# Nanobody changes against a bacterial antibiotic biosynthesis monooxygenase

The target is a bacterial antibiotic biosynthesis monooxygenase.

Target sequence: MTVITAVLEAHPGREAELETELRKLVAQVAQEPGALEYTLHRAPDHASRFYFYERYRDQAAVDAHWATPYFKHFLDCVPELCATPPVVKFYESLSAIHEHRRA

Starting nanobody, numbered sequentially along the chain: QVQLVESGGGLVQAGGSLRLSCAASGFTGRIYAVHWYRQAPGKEREWVAAILIRIDFKHYADSVKGRFTISRDNAKNTVYLQMNSLKPEDTAVYYCNVEAINDRNVSGEYWGQGTQVTVSS

Here is the predicted structure of the unmutated complex.
């Protein structure tokens, strides 16, 4: 299990365009069998800041994600849309709850 | 023990070129990304360039795009910053920043001591 976080900061005035590209990326990642969670967030007090929480089955799943044409296309857009490079961190999961199921 | 050895800084005339190196050793896992930052006297540190090692993806600040090139030596844990068409505004201490993943898939961040680049007019 591999956990990744990513923070993206839009250029001023490019926030809506960055969000559009990020939502497209999420839709594509939904098709990856090794991607277990891929959740896009926006900071409520900082309209230019977006945050991903990502979980993958293993490192091979991460490598497969990074190798996709749509991810490489998104990375090519980053210099125009983002004020700074994306900040990516890796984590090991230590403890979690299970989502409550609806009967 | 993780070690970062930066080299290649110096004094150069405007329009000239320099090649910086960041050699990394002592990592027990994998290097994920290498960044170059710079800091001029009295200014905040600014990001310059990055390479994502595993996919050879390169990203540059607008101020250096087309003039600087980041690259790596596959045989060594060494990343280079080729700086061409240097301007006096490029004068700064340049820092290497390494992001690595240890044996337990946990991220670590490491900084070099910096190398001075001085561009004279």
């Amino acid at each position: 299990m591999t956990v990744i976080t990513a923070v993206l900061e839009a250029h001023p005035g490019r926030e809506a365009e960055l969000e559009t590209e990020l939502r497209k990326l999420v839709a594509q990642v939904a098709q990856e069998p090794g991607a277990l969670e891929y959740t896009l967030h926006r900071a409520p007090d900082h309209a230019s800041r977006f945050y991903f929480y990502e979980r993958y089955r293993d490192q091979a799943a991460v490598d497969a994600h990074w190798a996709t044409p749509y991810f490489k296309h998104f990375l090519d857009c980053v210099p125009e849309l983002c004020a700074t490079p994306p900040v990516v961190k890796f984590y090991e999961s230590l403890s979690a709850i299970h989502e409550h199921r609806r009967a | 023990q993780v070690q970062l050895v930066e080299s290649g800084g110096g004094l150069v005339q405007a329009g000239g070129s320099l090649r910086l190196s960041c050699a990394a050793s002592g990592f027990t896992g994998r290097i994920y990304a290498v960044h170059w930052y710079r800091q001029a006297p009295g200014k905040e540190r600014e990001w310059v360039a990055a390479i994502l090692i595993r996919i050879d993806f390169k990203h540059y600040a607008d101020s250096v795009k087309g003039r600087f090139t980041i690259s790596r030596d596959n045989a060594k844990n060494t990343v280079y910053l080729q700086m061409n068409s240097l301007k006096p505004e490029d004068t700064a201490v340049y820092y290497c920043n390494v992001e690595a993943i240890n044996d337990r898939n946990v991220s670590g961040e490491y900084w070099g001591q910096g190398t001075q680049v001085t561009v004279s007019s």

All structures here are computed, so every effect on binding is a prediction rather than a measurement.

## His59Phe and Ser107Arg

The His59Phe/Ser107Arg variant shows poorer predicted binding than the starting nanobody, which remains the incumbent. In the incumbent, His59 in CDR2 rests against target Val78 and Pro79, while Ser107 in CDR3 hydrogen-bonds to the backbone of target Phe90. The variant has no reliable modeled placement, and the two effects cannot be separated here.

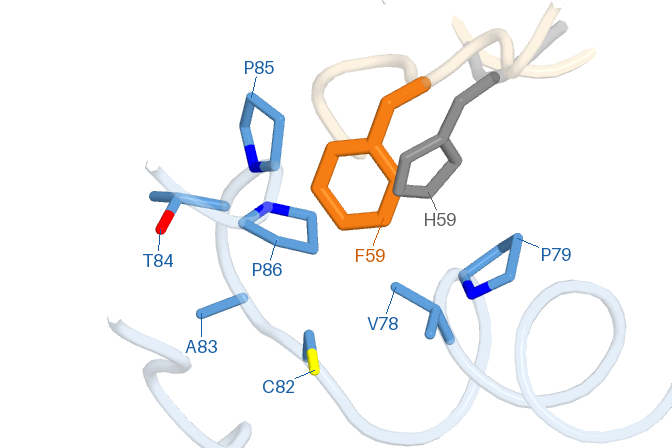
His59Phe, with the old side chain in gray, the new one in orange, and target residues including Val78, Pro79 and Cys82 in blue. Here and below, any dashes link polar atoms that lie close in one sampled model; the discussion ignores those that don't recur across predictions.

## Tyr32Arg

As a result of Tyr32Arg, predicted affinity decreases. Tyr32 in CDR1 lies against Val88 and Phe90 on a target strand, and with arginine there the binding geometry becomes uncertain. A charged group is probably a poor partner for these two nonpolar side chains.

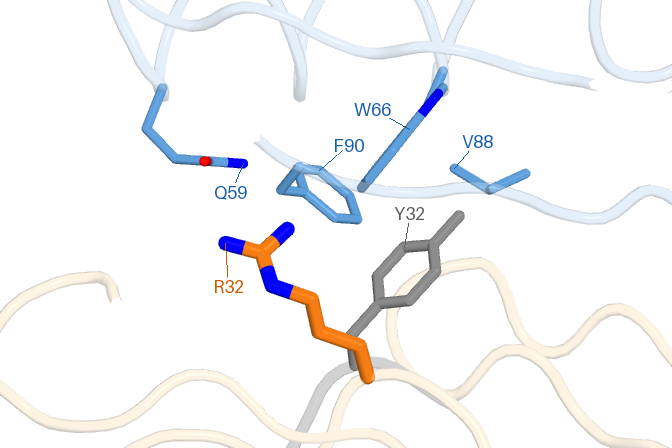
Tyr32Arg, with target Gln59, Trp66, Val88 and Phe90.

## Val106Ala and Ser107Tyr

The Val106Ala/Ser107Tyr design is expected to associate about as readily as the incumbent, and is not kept. Val106 in CDR3 only grazes target Phe90, so alanine gives up little by losing contact. Tyr107 trades the serine's hydrogen bond for packing against target Lys89, and binder His59 picks up target Thr84. These gains and losses may cancel.

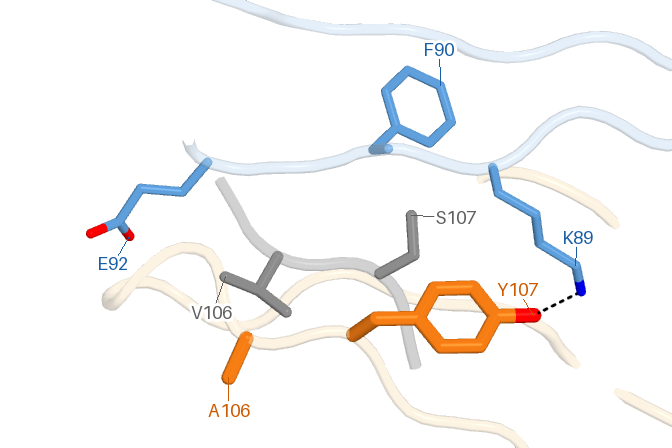
Val106Ala and Ser107Tyr, with target Lys89, Phe90 and Glu92.

## Ser107Ile

The Ser107Ile variant shows essentially unchanged predicted binding, so serine stays. The isoleucine side chain cannot hydrogen-bond, but it lies along target Lys89, Phe90 and Tyr91, which plausibly compensates. Elsewhere, binder His59 exchanges its contact with target Pro79 for one with Thr84.

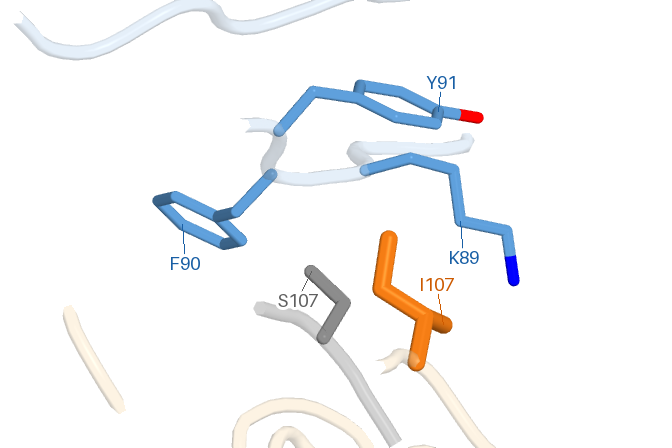
Ser107Ile, with target Lys89, Phe90 and Tyr91.

## Tyr32Glu and Ile55Gly

With Tyr32Glu and Ile55Gly, computed affinity falls below the incumbent's. Glutamate puts a charge where the tyrosine meets target Val88 and Phe90, and glycine removes the CDR2 side chain that leans on target Trp66. Either could cost nonpolar packing, but the model offers no dependable complex to inspect.

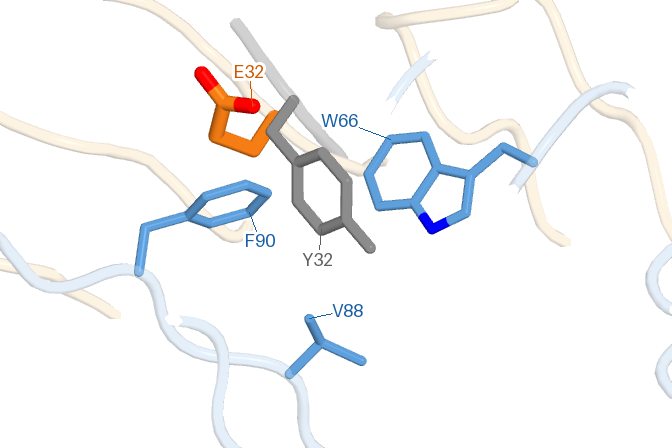
Tyr32Glu, with target Trp66, Val88 and Phe90.

## Ser107Arg

The design carrying Ser107Arg alone is predicted to associate less readily than the incumbent. It lacks the hydroxyl that bonds to the backbone of target Phe90, and its position on the target is uncertain. Because isoleucine is tolerated without that hydroxyl, arginine's length or its positive charge near target Lys89 is the likelier cause.

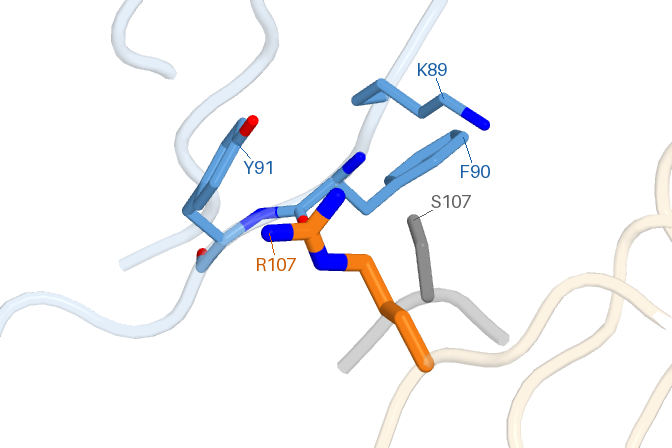
Ser107Arg laid onto the earlier design's pose, with target Lys89, Phe90 and Tyr91.

## Arg104Ser and Ser107Lys

The Arg104Ser/Ser107Lys variant shows poorer modeled binding. Serine at CDR3 position 104 removes a positive side chain that brushes target Glu92, while lysine at 107 brings one toward target Lys89. Both could be electrostatically unfavorable, though neither is tested alone and no convincing bound arrangement emerges.

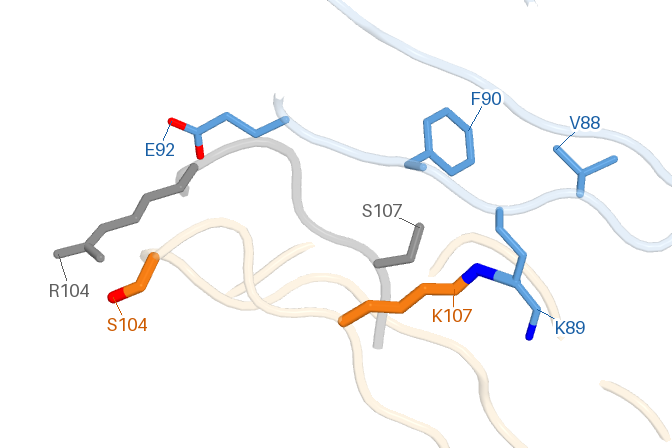
Arg104Ser and Ser107Lys, with target Val88, Lys89, Phe90 and Glu92.

## His59Arg and Ser107Met

As a result of His59Arg and Ser107Met, expected affinity drops. Long, flexible side chains replace both the ring that sits on target Val78 and Pro79 and the hydroxyl that bonds to target Phe90. The variant cannot be placed with confidence, and either change could be responsible.

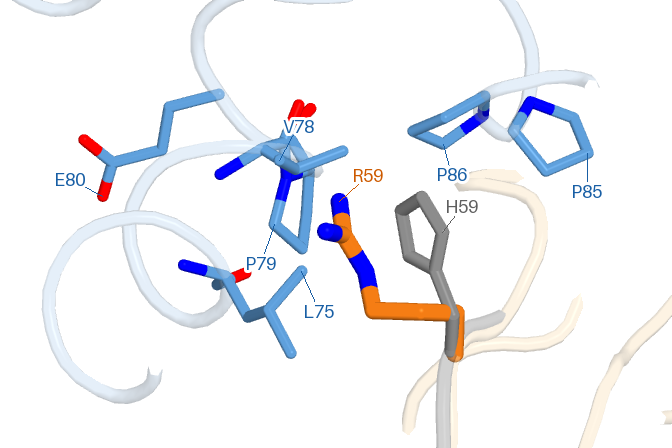
His59Arg laid onto the earlier design's pose, with target residues including Val78, Pro79 and Glu80.

## Tyr32Leu and Phe57Ile

The Tyr32Leu/Phe57Ile design is modeled as associating about as readily as the incumbent, and is not carried forward. Leu32 keeps the contact with target Phe90 but loses Val88. In CDR2, Ile57 meets target Leu75 as the phenylalanine does. Branched hydrophobic side chains thus seem able to stand in for both rings.

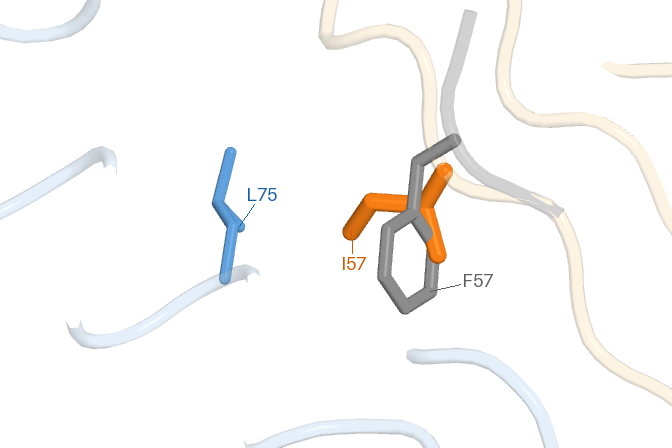
Phe57Ile and target Leu75, with the old binder laid onto the new pose.

## Tyr32Met and His59Arg

The Tyr32Met/His59Arg variant shows weaker predicted binding. Its pose is too uncertain to tell whether Met32 still reaches target Val88 and Phe90, or Arg59 target Val78 and Pro79. His59Arg also fares poorly alongside Ser107Met, which casts suspicion on the arginine without isolating it.

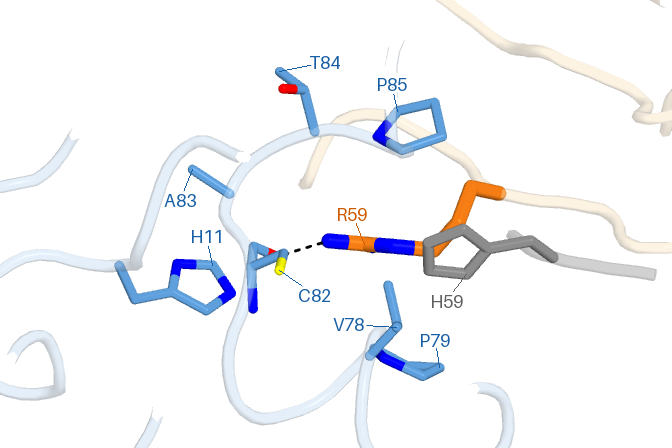
His59Arg, with target residues including Val78, Pro79, Cys82 and Thr84.

## Tyr32Lys and Phe57Met

Following Tyr32Lys and Phe57Met, computed affinity decreases. The changes remove the rings that meet target Val88 and Phe90 on the strand and Leu75 on a helix, and no trustworthy pose results. A penalty for charge at binder position 32 would fit the arginine and glutamate designs, although Met57 may contribute.

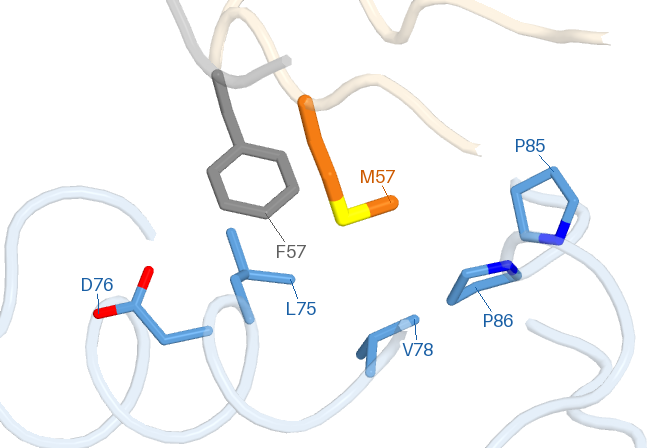
Phe57Met, with target residues including Leu75, Val78 and Pro86.

## Phe57Ala

The Phe57Ala design is expected to associate less readily than the incumbent. Only a methyl group remains of the side chain that covers target Leu75, and the model settles on no clear complex. Given the tolerance of isoleucine, this position probably needs hydrophobic bulk more than aromaticity.

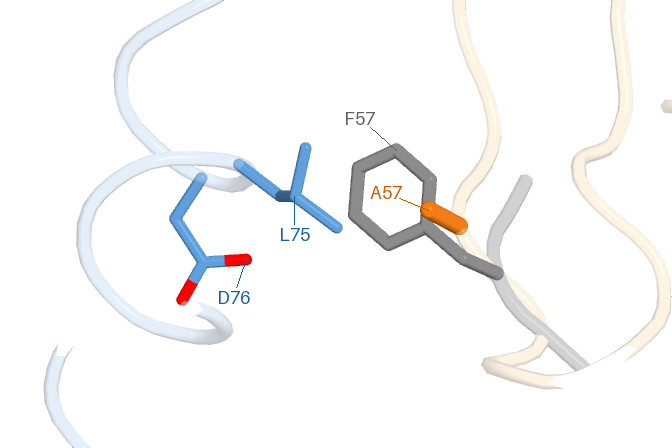
Phe57Ala, with target Leu75 and Asp76.

## Asn105Gly

The Asn105Gly variant shows better predicted binding and becomes the incumbent. This CDR3 position only skims target Phe90 and Tyr91 before and after, so its own contacts do not explain the gain. Elsewhere, framework Trp47 gains packing against target Thr84, and binder His59 now touches target Cys82 and hydrogen-bonds to its backbone. Glycine's conformational freedom may let the loop relax and the nanobody seat differently.

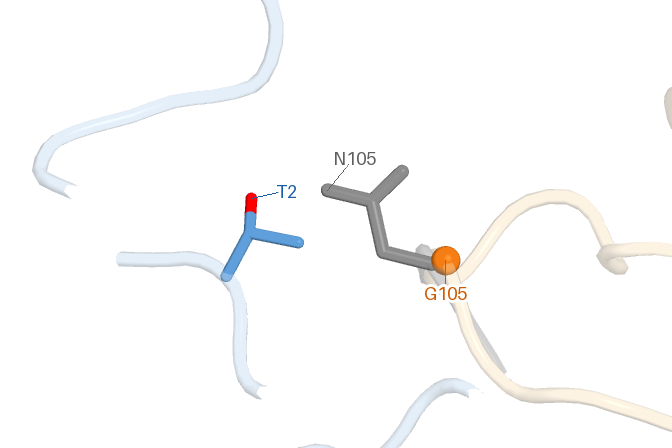
Asn105Gly, with target Thr2.

## Ser107Phe

As a result of Ser107Phe, modeled affinity decreases relative to the Gly105 incumbent. There, Ser107 touches target Lys89 and hydrogen-bonds to the backbone of target Phe90 through both its main chain and its hydroxyl. Phe107 retains only the Lys89 contact, and binder Tyr32 loses target Val88. The ring may push the loop off the strand. The similar tyrosine is tolerated alongside Asn105 and Ala106, so the cost of bulk may depend on the surrounding loop.

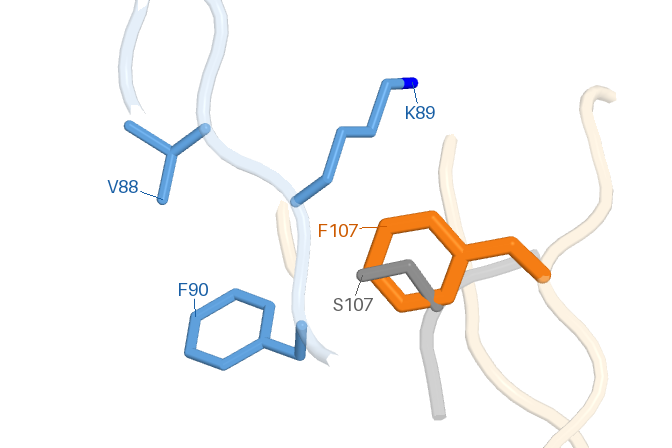
Ser107Phe, with target Val88, Lys89 and Phe90.

## Gly105Ser and Ser107Gly

The Gly105Ser/Ser107Gly design is predicted to associate less readily than the incumbent. Ser105 makes only glancing contact with target Phe90, Tyr91 and Glu92. Gly107 preserves the main-chain hydrogen bond to target Phe90 but loses the side-chain bond and the packing against Lys89. The decline could reflect those losses, the removal of glycine from 105, or both.

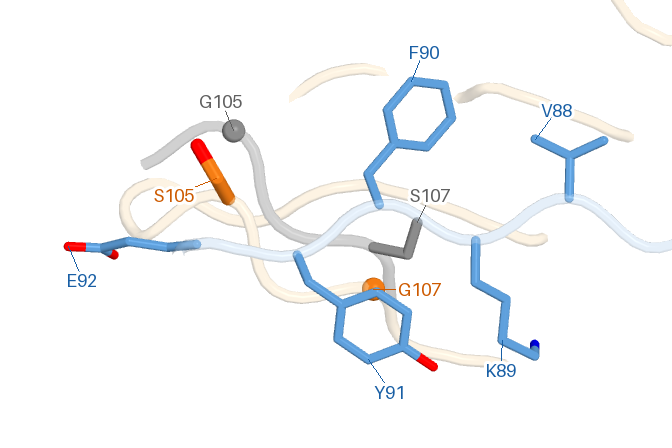
Gly105Ser and Ser107Gly, with target Val88 through Glu92.

## Leu52Phe and Ile55Val

The Leu52Phe/Ile55Val variant shows far better predicted binding, and both CDR2 changes join Gly105 in the incumbent. Leu52 hardly reaches target Pro85 and Pro86, whereas Phe52 packs against both. Val55 keeps the isoleucine's contacts with target Trp66 and Leu75, and binder Phe57 gains target Pro86. Aromatic faces pair well with proline rings, which offers a plausible explanation, but the gain belongs to the two changes together.

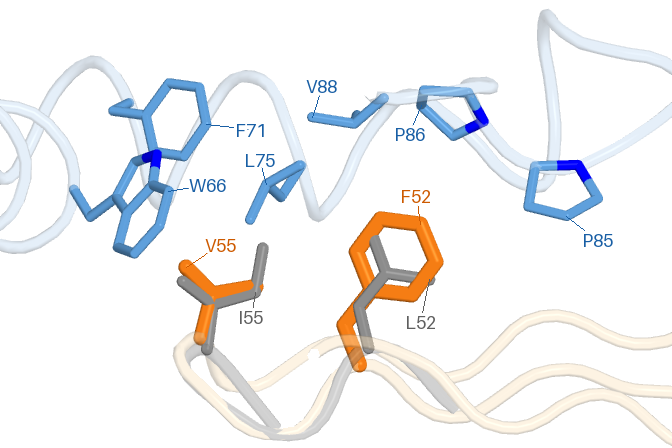
Leu52Phe and Ile55Val, with target residues including Trp66, Leu75, Pro85 and Pro86.

## Val55Thr and Ile101Thr

As a result of Val55Thr and Ile101Thr, predicted affinity increases, and both changes are kept. Thr55 still rests on target Trp66 and Leu75, and Thr101 in CDR3 still meets target Phe90. Threonine is beta-branched like the residues it replaces, which may preserve packing while adding polarity. In CDR1, Arg30 trades a hydrogen bond to target Gln59 for packing against it and a salt bridge with target Asp63. That shift may contribute, though neither threonine can be credited alone.

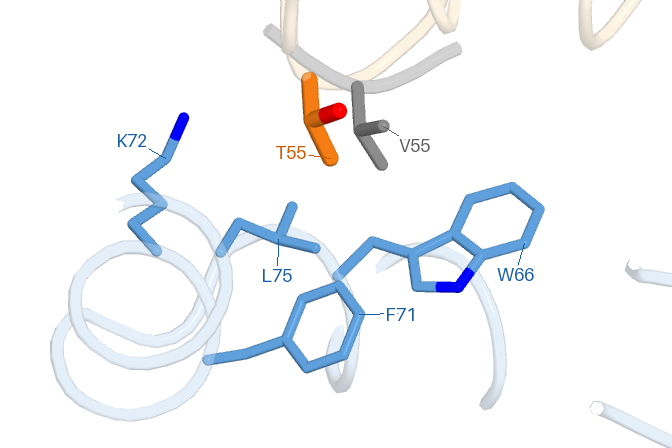
Val55Thr, with target Trp66, Phe71, Lys72 and Leu75.

## The resulting design

The best design overall combines Leu52Phe, Ile55Thr, Ile101Thr and Asn105Gly. It is predicted to bind far better than the starting nanobody, and its interface is modeled with confidence.

Final sequence: QVQLVESGGGLVQAGGSLRLSCAASGFTGRIYAVHWYRQAPGKEREWVAAIFIRTDFKHYADSVKGRFTISRDNAKNTVYLQMNSLKPEDTAVYYCNVEATNDRGVSGEYWGQGTQVTVSS

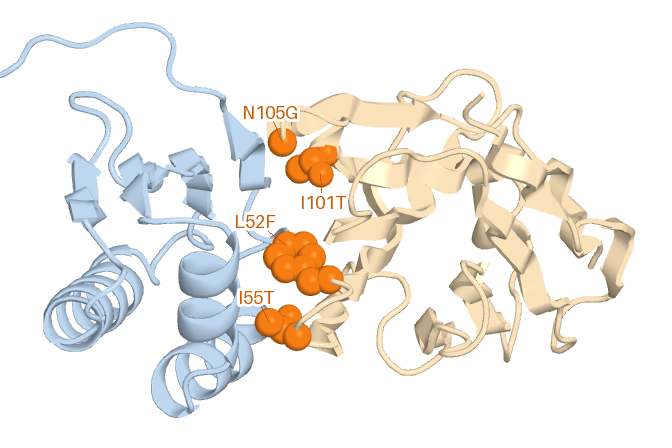
The whole final complex, with the target in pale blue, the binder in pale orange and the side chains that differ from the start as orange spheres.

## What the predictions favor

Against the target's helical surface and proline-bearing loop, the predictions favor rings and hydrophobic bulk. Binder Phe52 covers target Pro85 and Pro86, with binder Trp47 and Ala50 also on Pro85. Binder Phe57 meets target Leu75, Val78 and Pro79, and binder His59 combines packing with a hydrogen bond to the backbone of target Cys82. A beta-branched residue suits binder position 55, which shares target Trp66 with binder Arg54.

Along the target strand from Val88 to Tyr91, they favor a binder with tyrosine at 32, where leucine also appears tolerable, and a beta-branched residue at 101. Glycine is preferred at 105, and nothing tried at 107 improves on the small, hydrogen-bonding serine. Salt bridges complete the interface, joining binder Arg30, Glu99 and Arg104 to target Asp63, Lys89 and Glu92, respectively.

Single changes argue against arginine at binder position 32 or 107, phenylalanine at 107 and alanine at 57. With less certainty, paired changes also disfavor other charges at 32, lysine at 107, glycine at 55 or 107, and replacing His59 with phenylalanine or arginine.